# Tuning a minibinder against an archaeal AbrB/MazE/SpoVT family protein

The starting design is an 81-residue minibinder with three helices. It uses the first and third to sit against an AbrB/MazE/SpoVT family DNA-binding domain-containing protein from Candidatus Bathyarchaeota archaeon.

Target sequence: MPIQREDVSYIVEMLEKFFKTTLDERGRIYVPKEIRKKLLIKSGDKIFIKVEGDHLILYTTRAIRKKLMQLV

Starting design: SVGNLTLSEVEDIVDIAAIIVIEYHETGRLSAGHAGILEGAIEVAREALETMEGMTEAQRRLMRQMADKIAAALEKWRRAQ

Structure prediction before any mutation:
Amino acid sequence: MPIQREDVSYIVEMLEKFFKTTLDERGRIYVPKEIRKKLLIKSGDKIFIKVEGDHLILYTTRAIRKKLMQLV
Amino acid sequence: SVGNLTLSEVEDIVDIAAIIVIEYHETGRLSAGHAGILEGAIEVAREALETMEGMTEAQRRLMRQMADKIAAALEKWRRAQ
């Protein structure tokens, strides 16, 4: 079945919601600048990593603290 | 005892407790084991507020606010049991 122009646009839109990074030989990951700007992450900020099943959840301390303060 | 903990270690304990509270809010579920962790974190935070030196007023205010939010969540959970 041939790919329609509308399907390509949808695929591009879906892919734009994901940010790709790599793991280096020392186990470090780069957090893209766009994410750091969007989430207001600064150099030196602490990040907690939770292993959940076969994937990682990264919590920034800023997000944790902000969300905790917003809870009723 | 908080006397053996650095401020960074206290903050980590409180931040991890905050994650547990957020997950409780999102899923509606909190285990008794995790509730025990919240209780311990509240105790550590409140002892640090009373005994640790070198905290700025901003740090004290934030830690007090976080401990209060964690305690409120724990109380809500206890009522639901």

All structures and binding effects described here are computed, and none is measured.

Binder helix 1 lies across the target's strand residues Phe48, Lys50 and Tyr59 and its helical residues Ile64, Arg65, Lys67 and Leu68. Binder helix 3 meets target Arg65, Leu68 and Met69. Every mutation is in the binder, and each mutant is made from and compared with the running best, initially the starting design.

## Mutant 1

Q: Ala18 rests on target Leu68, while Glu23 forms a salt bridge with target Lys50 and a hydrogen bond with target Tyr59. What do Ala18Val and Glu23Tyr do together?

A: The mutant is predicted to bind worse, and no reliable pose emerges. Losing the charge pair or crowding Leu68 could be responsible.

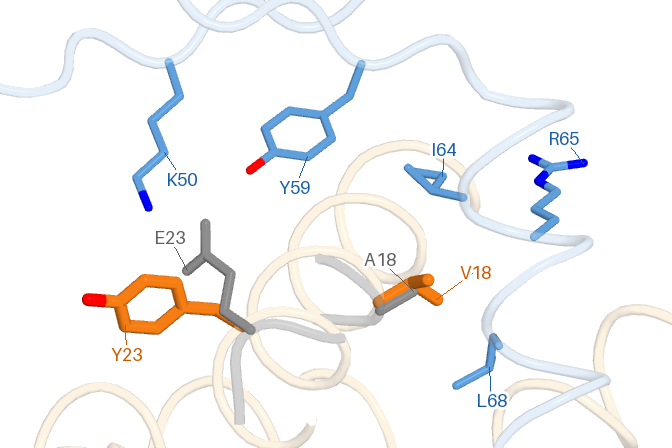
Ala18Val and Glu23Tyr near target Lys50, Tyr59 and Leu68, with old side chains gray, new ones orange and target residues blue. In every panel, a dashed line is a polar contact in that particular model; the text goes by what most predictions agree on, which may be fewer bonds.

## Mutant 2

Q: Glu26 makes a salt bridge with target Lys67. What follows from Glu26Trp?

A: Predicted binding is about the same, so the mutation is not kept. Tryptophan lies against target Tyr59, and this aromatic contact may offset the lost salt bridge.

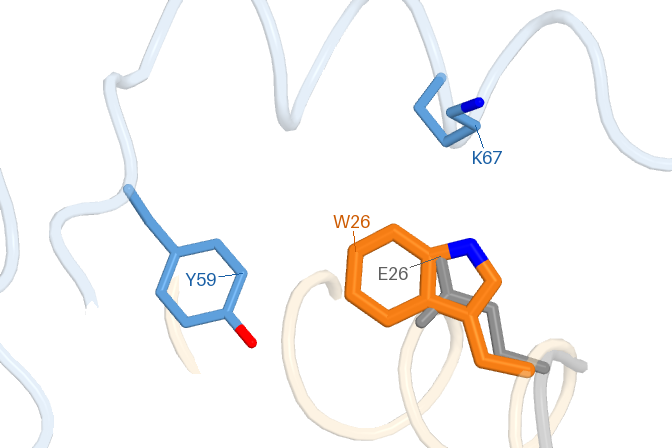
Glu26Trp with target Tyr59 and Lys67.

## Mutant 3

Q: Asp12 touches and pairs with target Lys46, Asp15 pairs with target Arg65, and both touch target Phe48. Gln65 rests on target Met69. How do Asp12Tyr, Asp15Glu and Gln65Trp fare?

A: This mutant is predicted to bind far worse, and its placement is uncertain. All three side chains grow and one charge disappears, so crowding and a lost salt bridge are both plausible.

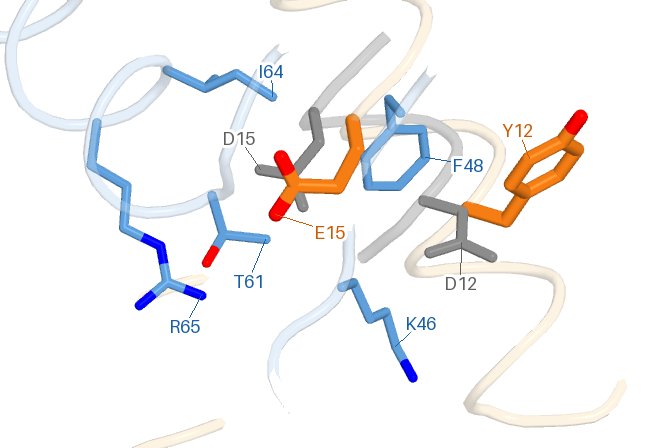
Asp12Tyr and Asp15Glu near target Lys46, Phe48 and Arg65.

## Mutant 4

Q: Val21 touches target Leu68, and Glu23 holds target Lys50 and Tyr59. Lys69 lies against target Leu68 and Met69 and hydrogen-bonds to the backbone of target Leu71. What about Val21Met, Glu23Asp and Lys69Leu?

A: The combination is predicted to bind worse, with no dependable pose. Leucine's side chain cannot donate a hydrogen bond, aspartate has less reach and methionine needs more room. Any of these might matter.

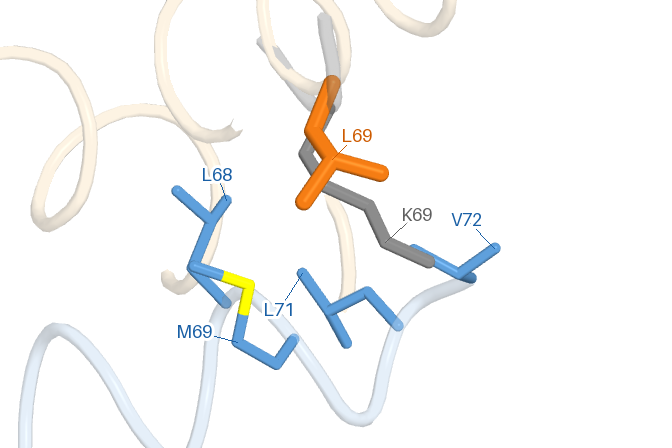
Lys69Leu near target Leu68, Met69 and Leu71.

## Mutant 5

Q: Asp12 and Asp15 pair with target Lys46 and Arg65, and Lys69 bonds to the target's Leu71 backbone. What comes of Asp12Glu, Asp15Asn and Lys69Asp?

A: The design is predicted to bind far worse and finds no convincing position. Asparagine cannot form a salt bridge, and aspartate lacks lysine's length and donor group, though neither change is tested alone.

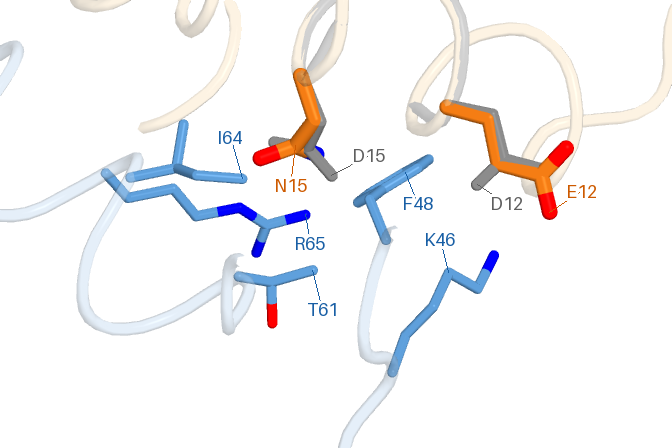
Asp12Glu and Asp15Asn, overlaid on the earlier design's pose, near target Lys46, Phe48 and Arg65.

## Mutant 6

Q: Asp15 contacts target Phe48 and Arg65, and Ile22 sits against target Ile64 and Lys67. How does Asp15Asn with Ile22Met compare?

A: It is predicted to bind far worse, and the complex cannot be modelled with confidence. Asp15Asn may give up a charge pair without compensation, or flexible methionine may fit less snugly than branched isoleucine.

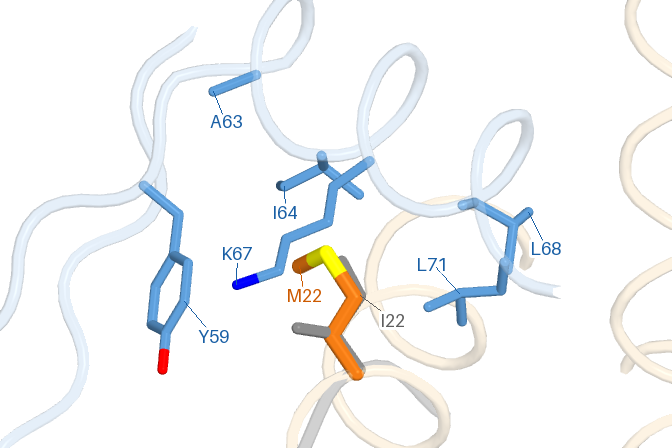
Ile22Met, overlaid on the earlier design's pose, near target Ile64, Lys67 and Leu68.

## Mutant 7

Q: Asp12 pairs with target Lys46, and Lys69 contacts target Leu68, Met69 and Leu71. What happens with Asp12Arg and Lys69Arg?

A: The pair is predicted to bind worse, leaving the pose unresolved. Arg12 would put a positive charge near Lys46, a likely source of repulsion, but the bulkier tip of Arg69 could also contribute.

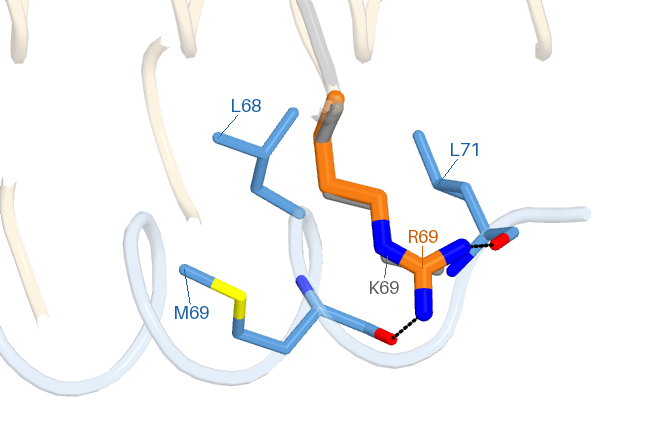
Lys69Arg near target Leu68, Met69 and Leu71.

## Mutant 8

Q: Val44, in helix 2, has no lasting contact with the target. What does Val44Thr do?

A: Binding is predicted to be essentially unchanged, and valine stays. Threonine is similar in shape and also stays clear of the target, which probably explains the result.

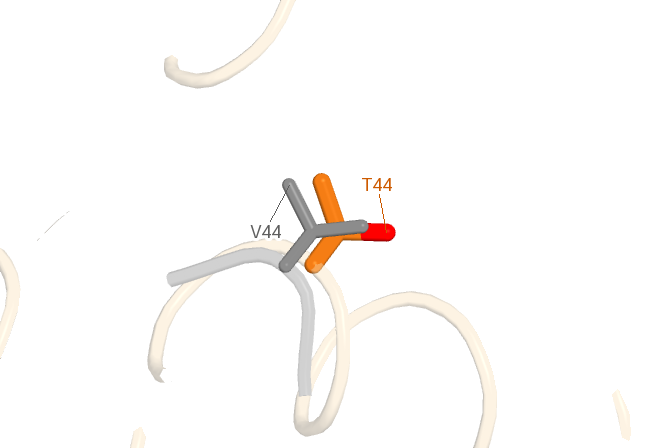
Val44Thr, with no target residue close enough to draw.

## Mutant 9

Q: Ile22 touches target Ile64 and Lys67, while Lys69 reaches target Leu68, Met69 and Leu71. What is the effect of Ile22Asn and Lys69Asn?

A: The mutant is predicted to bind worse, without a trustworthy pose. Short, polar asparagines probably cover this largely nonpolar surface poorly, although their effects cannot be separated.

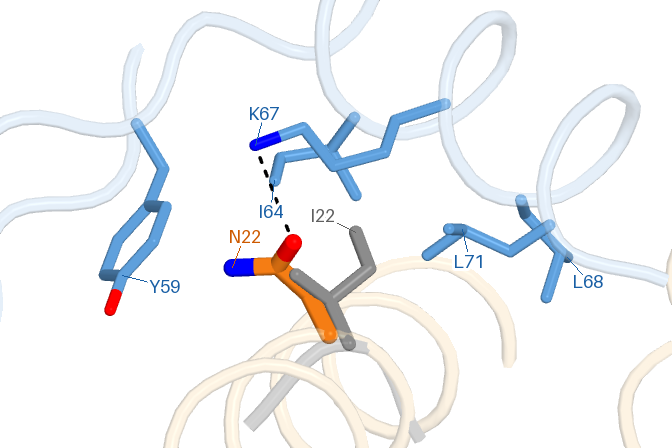
Ile22Asn near target Ile64, Lys67 and Leu68.

## Mutant 10

Q: Glu9 makes no steady target contact, and Asp15 touches target Phe48 and pairs with target Arg65. How do Glu9Gln and Asp15Tyr fare?

A: This mutant is predicted to bind better and becomes the running best. Tyr15 lies against target Phe48, Thr61, Ile64 and Arg65 and hydrogen-bonds to Arg65, while Gln9 stays off the target. Binder Met66 loses contact with Arg65, and binder Ile70 with target Leu68. The ring's broad coverage plausibly outweighs these losses and the missing salt bridge, though Glu9Gln may contribute.

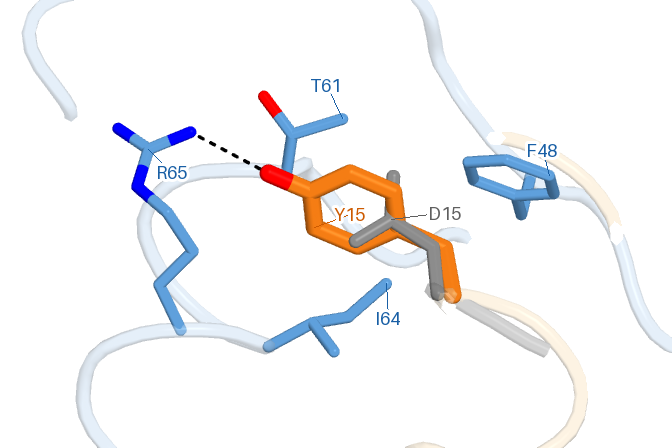
Asp15Tyr with target Phe48, Thr61, Ile64 and Arg65.

## Mutant 11

Q: Leu62, in helix 3, rests on target Arg65. What does Leu62Trp bring?

A: The design is predicted to bind worse. Trp62 still touches Arg65, but binder Tyr15 loses both its packing and its hydrogen bond there. The larger ring appears to disrupt a neighbour's more valuable contacts.

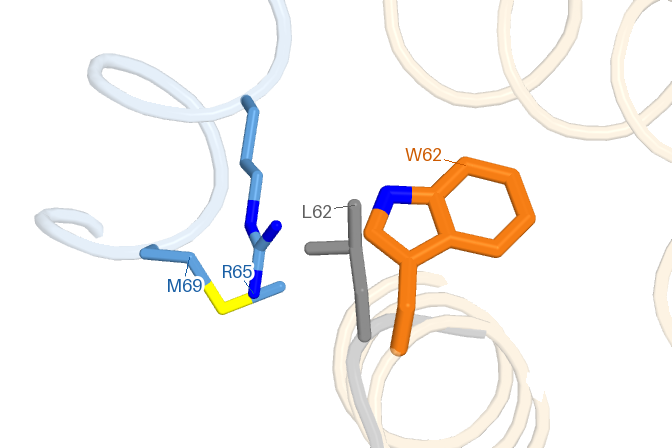
Leu62Trp with target Arg65 and Met69.

## Mutant 12

Q: Ile19 sits on target Phe48, Tyr59 and Ile64. What follows from Ile19Leu?

A: The mutant is predicted to bind better and takes over as the running best. Leucine touches the same three residues, so its shape or greater helix preference may be the advantage.

Elsewhere, the backbone of binder Ser8 gains a hydrogen bond to target Lys46, and binder Asp12 leaves target Phe48. Binder Glu23 loses its bond to Tyr59 but also escapes the like charge of target Glu52.

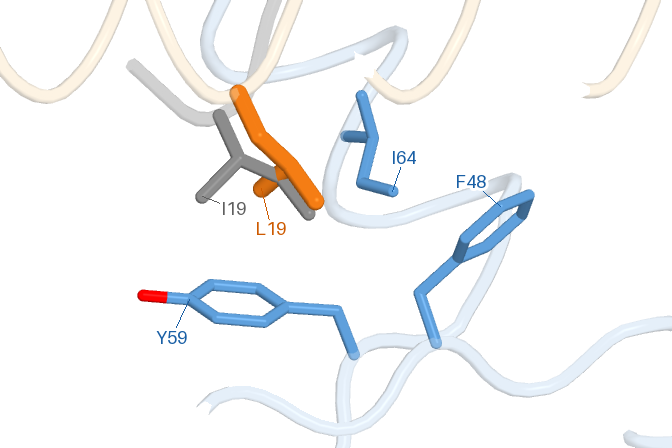
Ile19Leu with target Phe48, Tyr59 and Ile64.

## Mutant 13

Q: Ser8 hydrogen-bonds to target Lys46, and Tyr15 covers target Phe48, Thr61, Ile64 and Arg65. What do Ser8Ala and Tyr15Arg do?

A: Together they are predicted to bind far worse, and no clear pose is found. Alanine lacks serine's hydroxyl, while arginine replaces the ring with a positive charge near Arg65. Either could be costly.

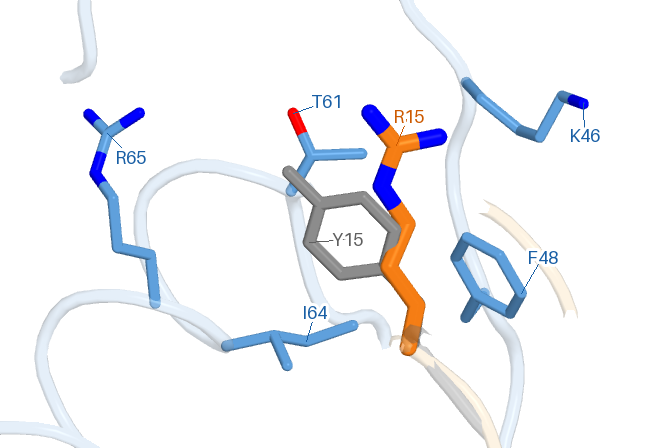
Tyr15Arg near target Phe48, Thr61, Ile64 and Arg65.

## Mutant 14

Q: Neither Val44 nor Lys76 keeps a contact with the target. How does Val44Thr with Lys76Arg compare?

A: Predicted binding hardly moves, and neither mutation is carried forward. Thr44 remains away from the interface, Arg76 only grazes target Val72, and binder Met66 regains target Arg65. These changes are apparently too minor to matter.

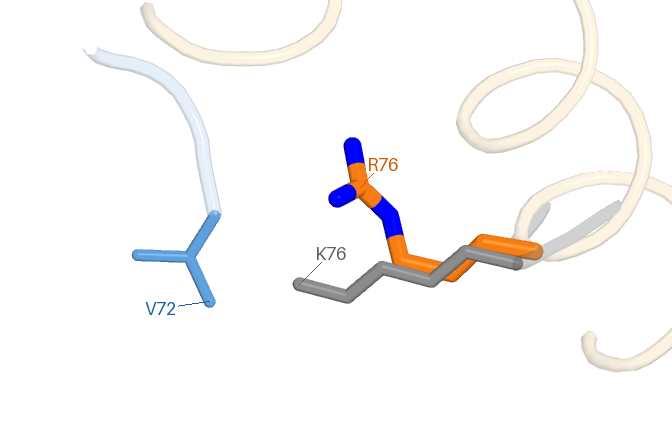
Lys76Arg with target Val72.

## Mutant 15

Q: Ile22 lies against target Ile64 and Lys67. What comes of Ile22Lys?

A: This single mutation is predicted to make binding far worse, with no credible pose. A positive charge beside Lys67 and a nonpolar surface is probably unwelcome. The earlier methionine and asparagine mutants, though both had other changes, suggest that compact hydrophobic shape matters too.

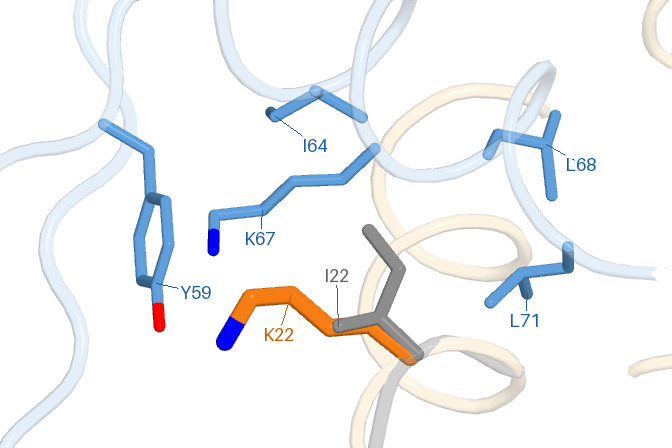
Ile22Lys, overlaid on the earlier design's pose, near target Ile64, Lys67 and Leu68.

## Mutant 16

Q: Ile13 and Lys76 have no steady target contacts, and Val21 rests on target Leu68. What happens with Ile13Arg, Val21Ala and Lys76Arg?

A: The mutant is predicted to bind better, and all three mutations join the running best. Arg13 stays off the target, Ala21 brushes target Leu68 and Leu71, and Arg76 grazes target Val72. Binder Ile22 shifts from target Ile64 to Leu68, while binder Glu26 pairs with target Lys67 and binder Met66 touches target Arg65.

The smaller alanine may let helix 1 settle differently, but no mutation can take sole credit. Lys76Arg made little difference in mutant 14.

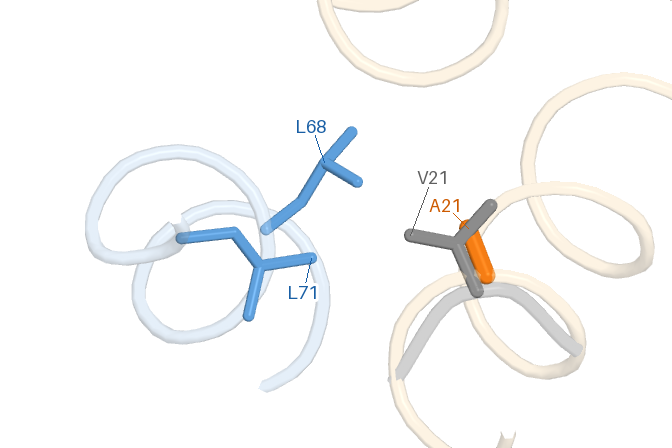
Val21Ala with target Leu68 and Leu71.

## Mutant 17

Q: His34, in helix 2, has no regular target contact, and Gln65 touches target Met69. What is the effect of His34Asn and Gln65Glu?

A: The design is predicted to bind about as well as the running best, which stands. Asn34 makes no steady contact either, and the similarly shaped Glu65 still touches Met69, so the interface seems little altered.

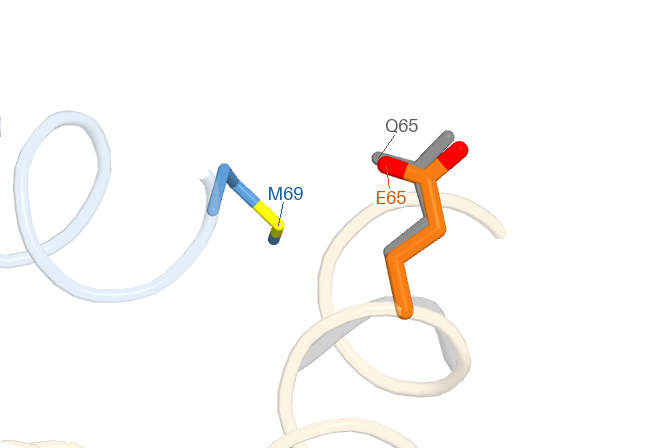
Gln65Glu with target Met69.

## Mutant 18

Q: Gln65 rests on target Met69. What does Gln65Glu do alone?

A: No real change in binding is predicted, and glutamine stays. Glutamate keeps the Met69 contact, which suggests that it depends on the carbon chain the two residues share.

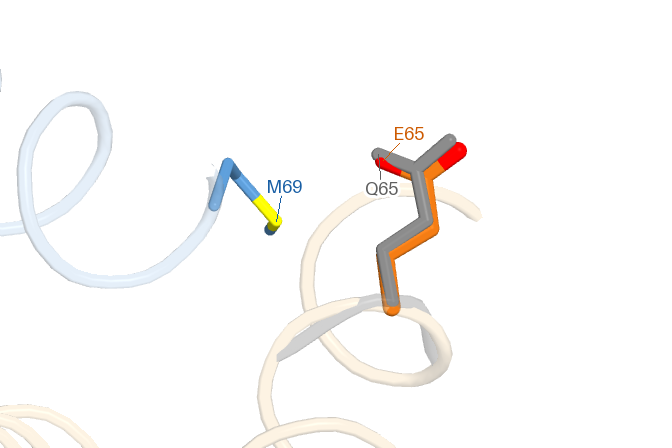
Gln65Glu beside target Met69.

## Mutant 19

Q: Asp12 and Glu23 form salt bridges with target Lys46 and Lys50, and Leu62 touches target Arg65. How do Asp12Ser, Glu23Asp and Leu62Arg fare?

A: The combination is predicted to bind worse and is set aside. Asp23 keeps its salt bridge, but Ser12 only skims target Lys46 and Phe48. Arg62 lies against Arg65, bringing like charges together. That repulsion and the lost Lys46 pairing are the likeliest causes.

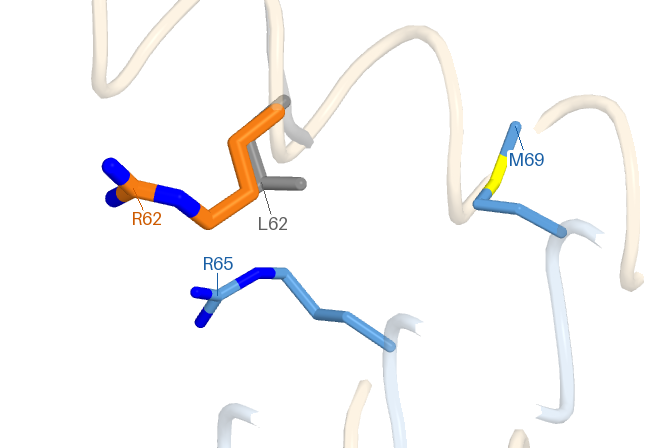
Leu62Arg with target Arg65 and Met69.

## The best design

Mutant 16 is the overall best, carrying Glu9Gln, Ile13Arg, Asp15Tyr, Ile19Leu, Val21Ala and Lys76Arg. It is predicted to bind far better than the starting design, and its interface is modelled with confidence.

Final design: SVGNLTLSQVEDRVYIAALIAIEYHETGRLSAGHAGILEGAIEVAREALETMEGMTEAQRRLMRQMADKIAAALERWRRAQ

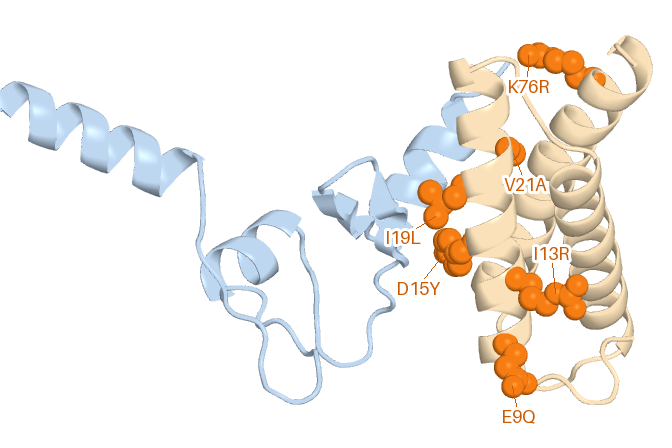
The whole final complex, with the target pale blue, the binder pale orange and side chains that differ from the start as orange spheres.

## What this target wants from a binder

The predictions favor a hydrophobic centre on binder helix 1: tyrosine at 15 across target Phe48, Thr61, Ile64 and Arg65, leucine at 19 on target Phe48, Tyr59 and Ile64, and isoleucine at 22 against target Lys67 and Leu68. Small residues appear to suit binder positions 18 and 21, beside Leu68.

Around this centre, they favor keeping binder Ser8 and Asp12 at target Lys46, an acid at 23 for target Lys50, and binder Lys69 reaching the target's Leu71 backbone. Binder Leu62, Met66 and Ile70 add nonpolar cover over target Arg65 and Leu68. Position 26 tolerates glutamate or tryptophan, and position 65 glutamine or glutamate.

The predictions argue against positive charges at binder positions 12, 15, 22 and 62, which face the target's own lysines and arginine, and against tryptophan at 62. Only the preferences for leucine at 19, against lysine at 22 and against tryptophan at 62 rest on single mutations, so the others are more tentative.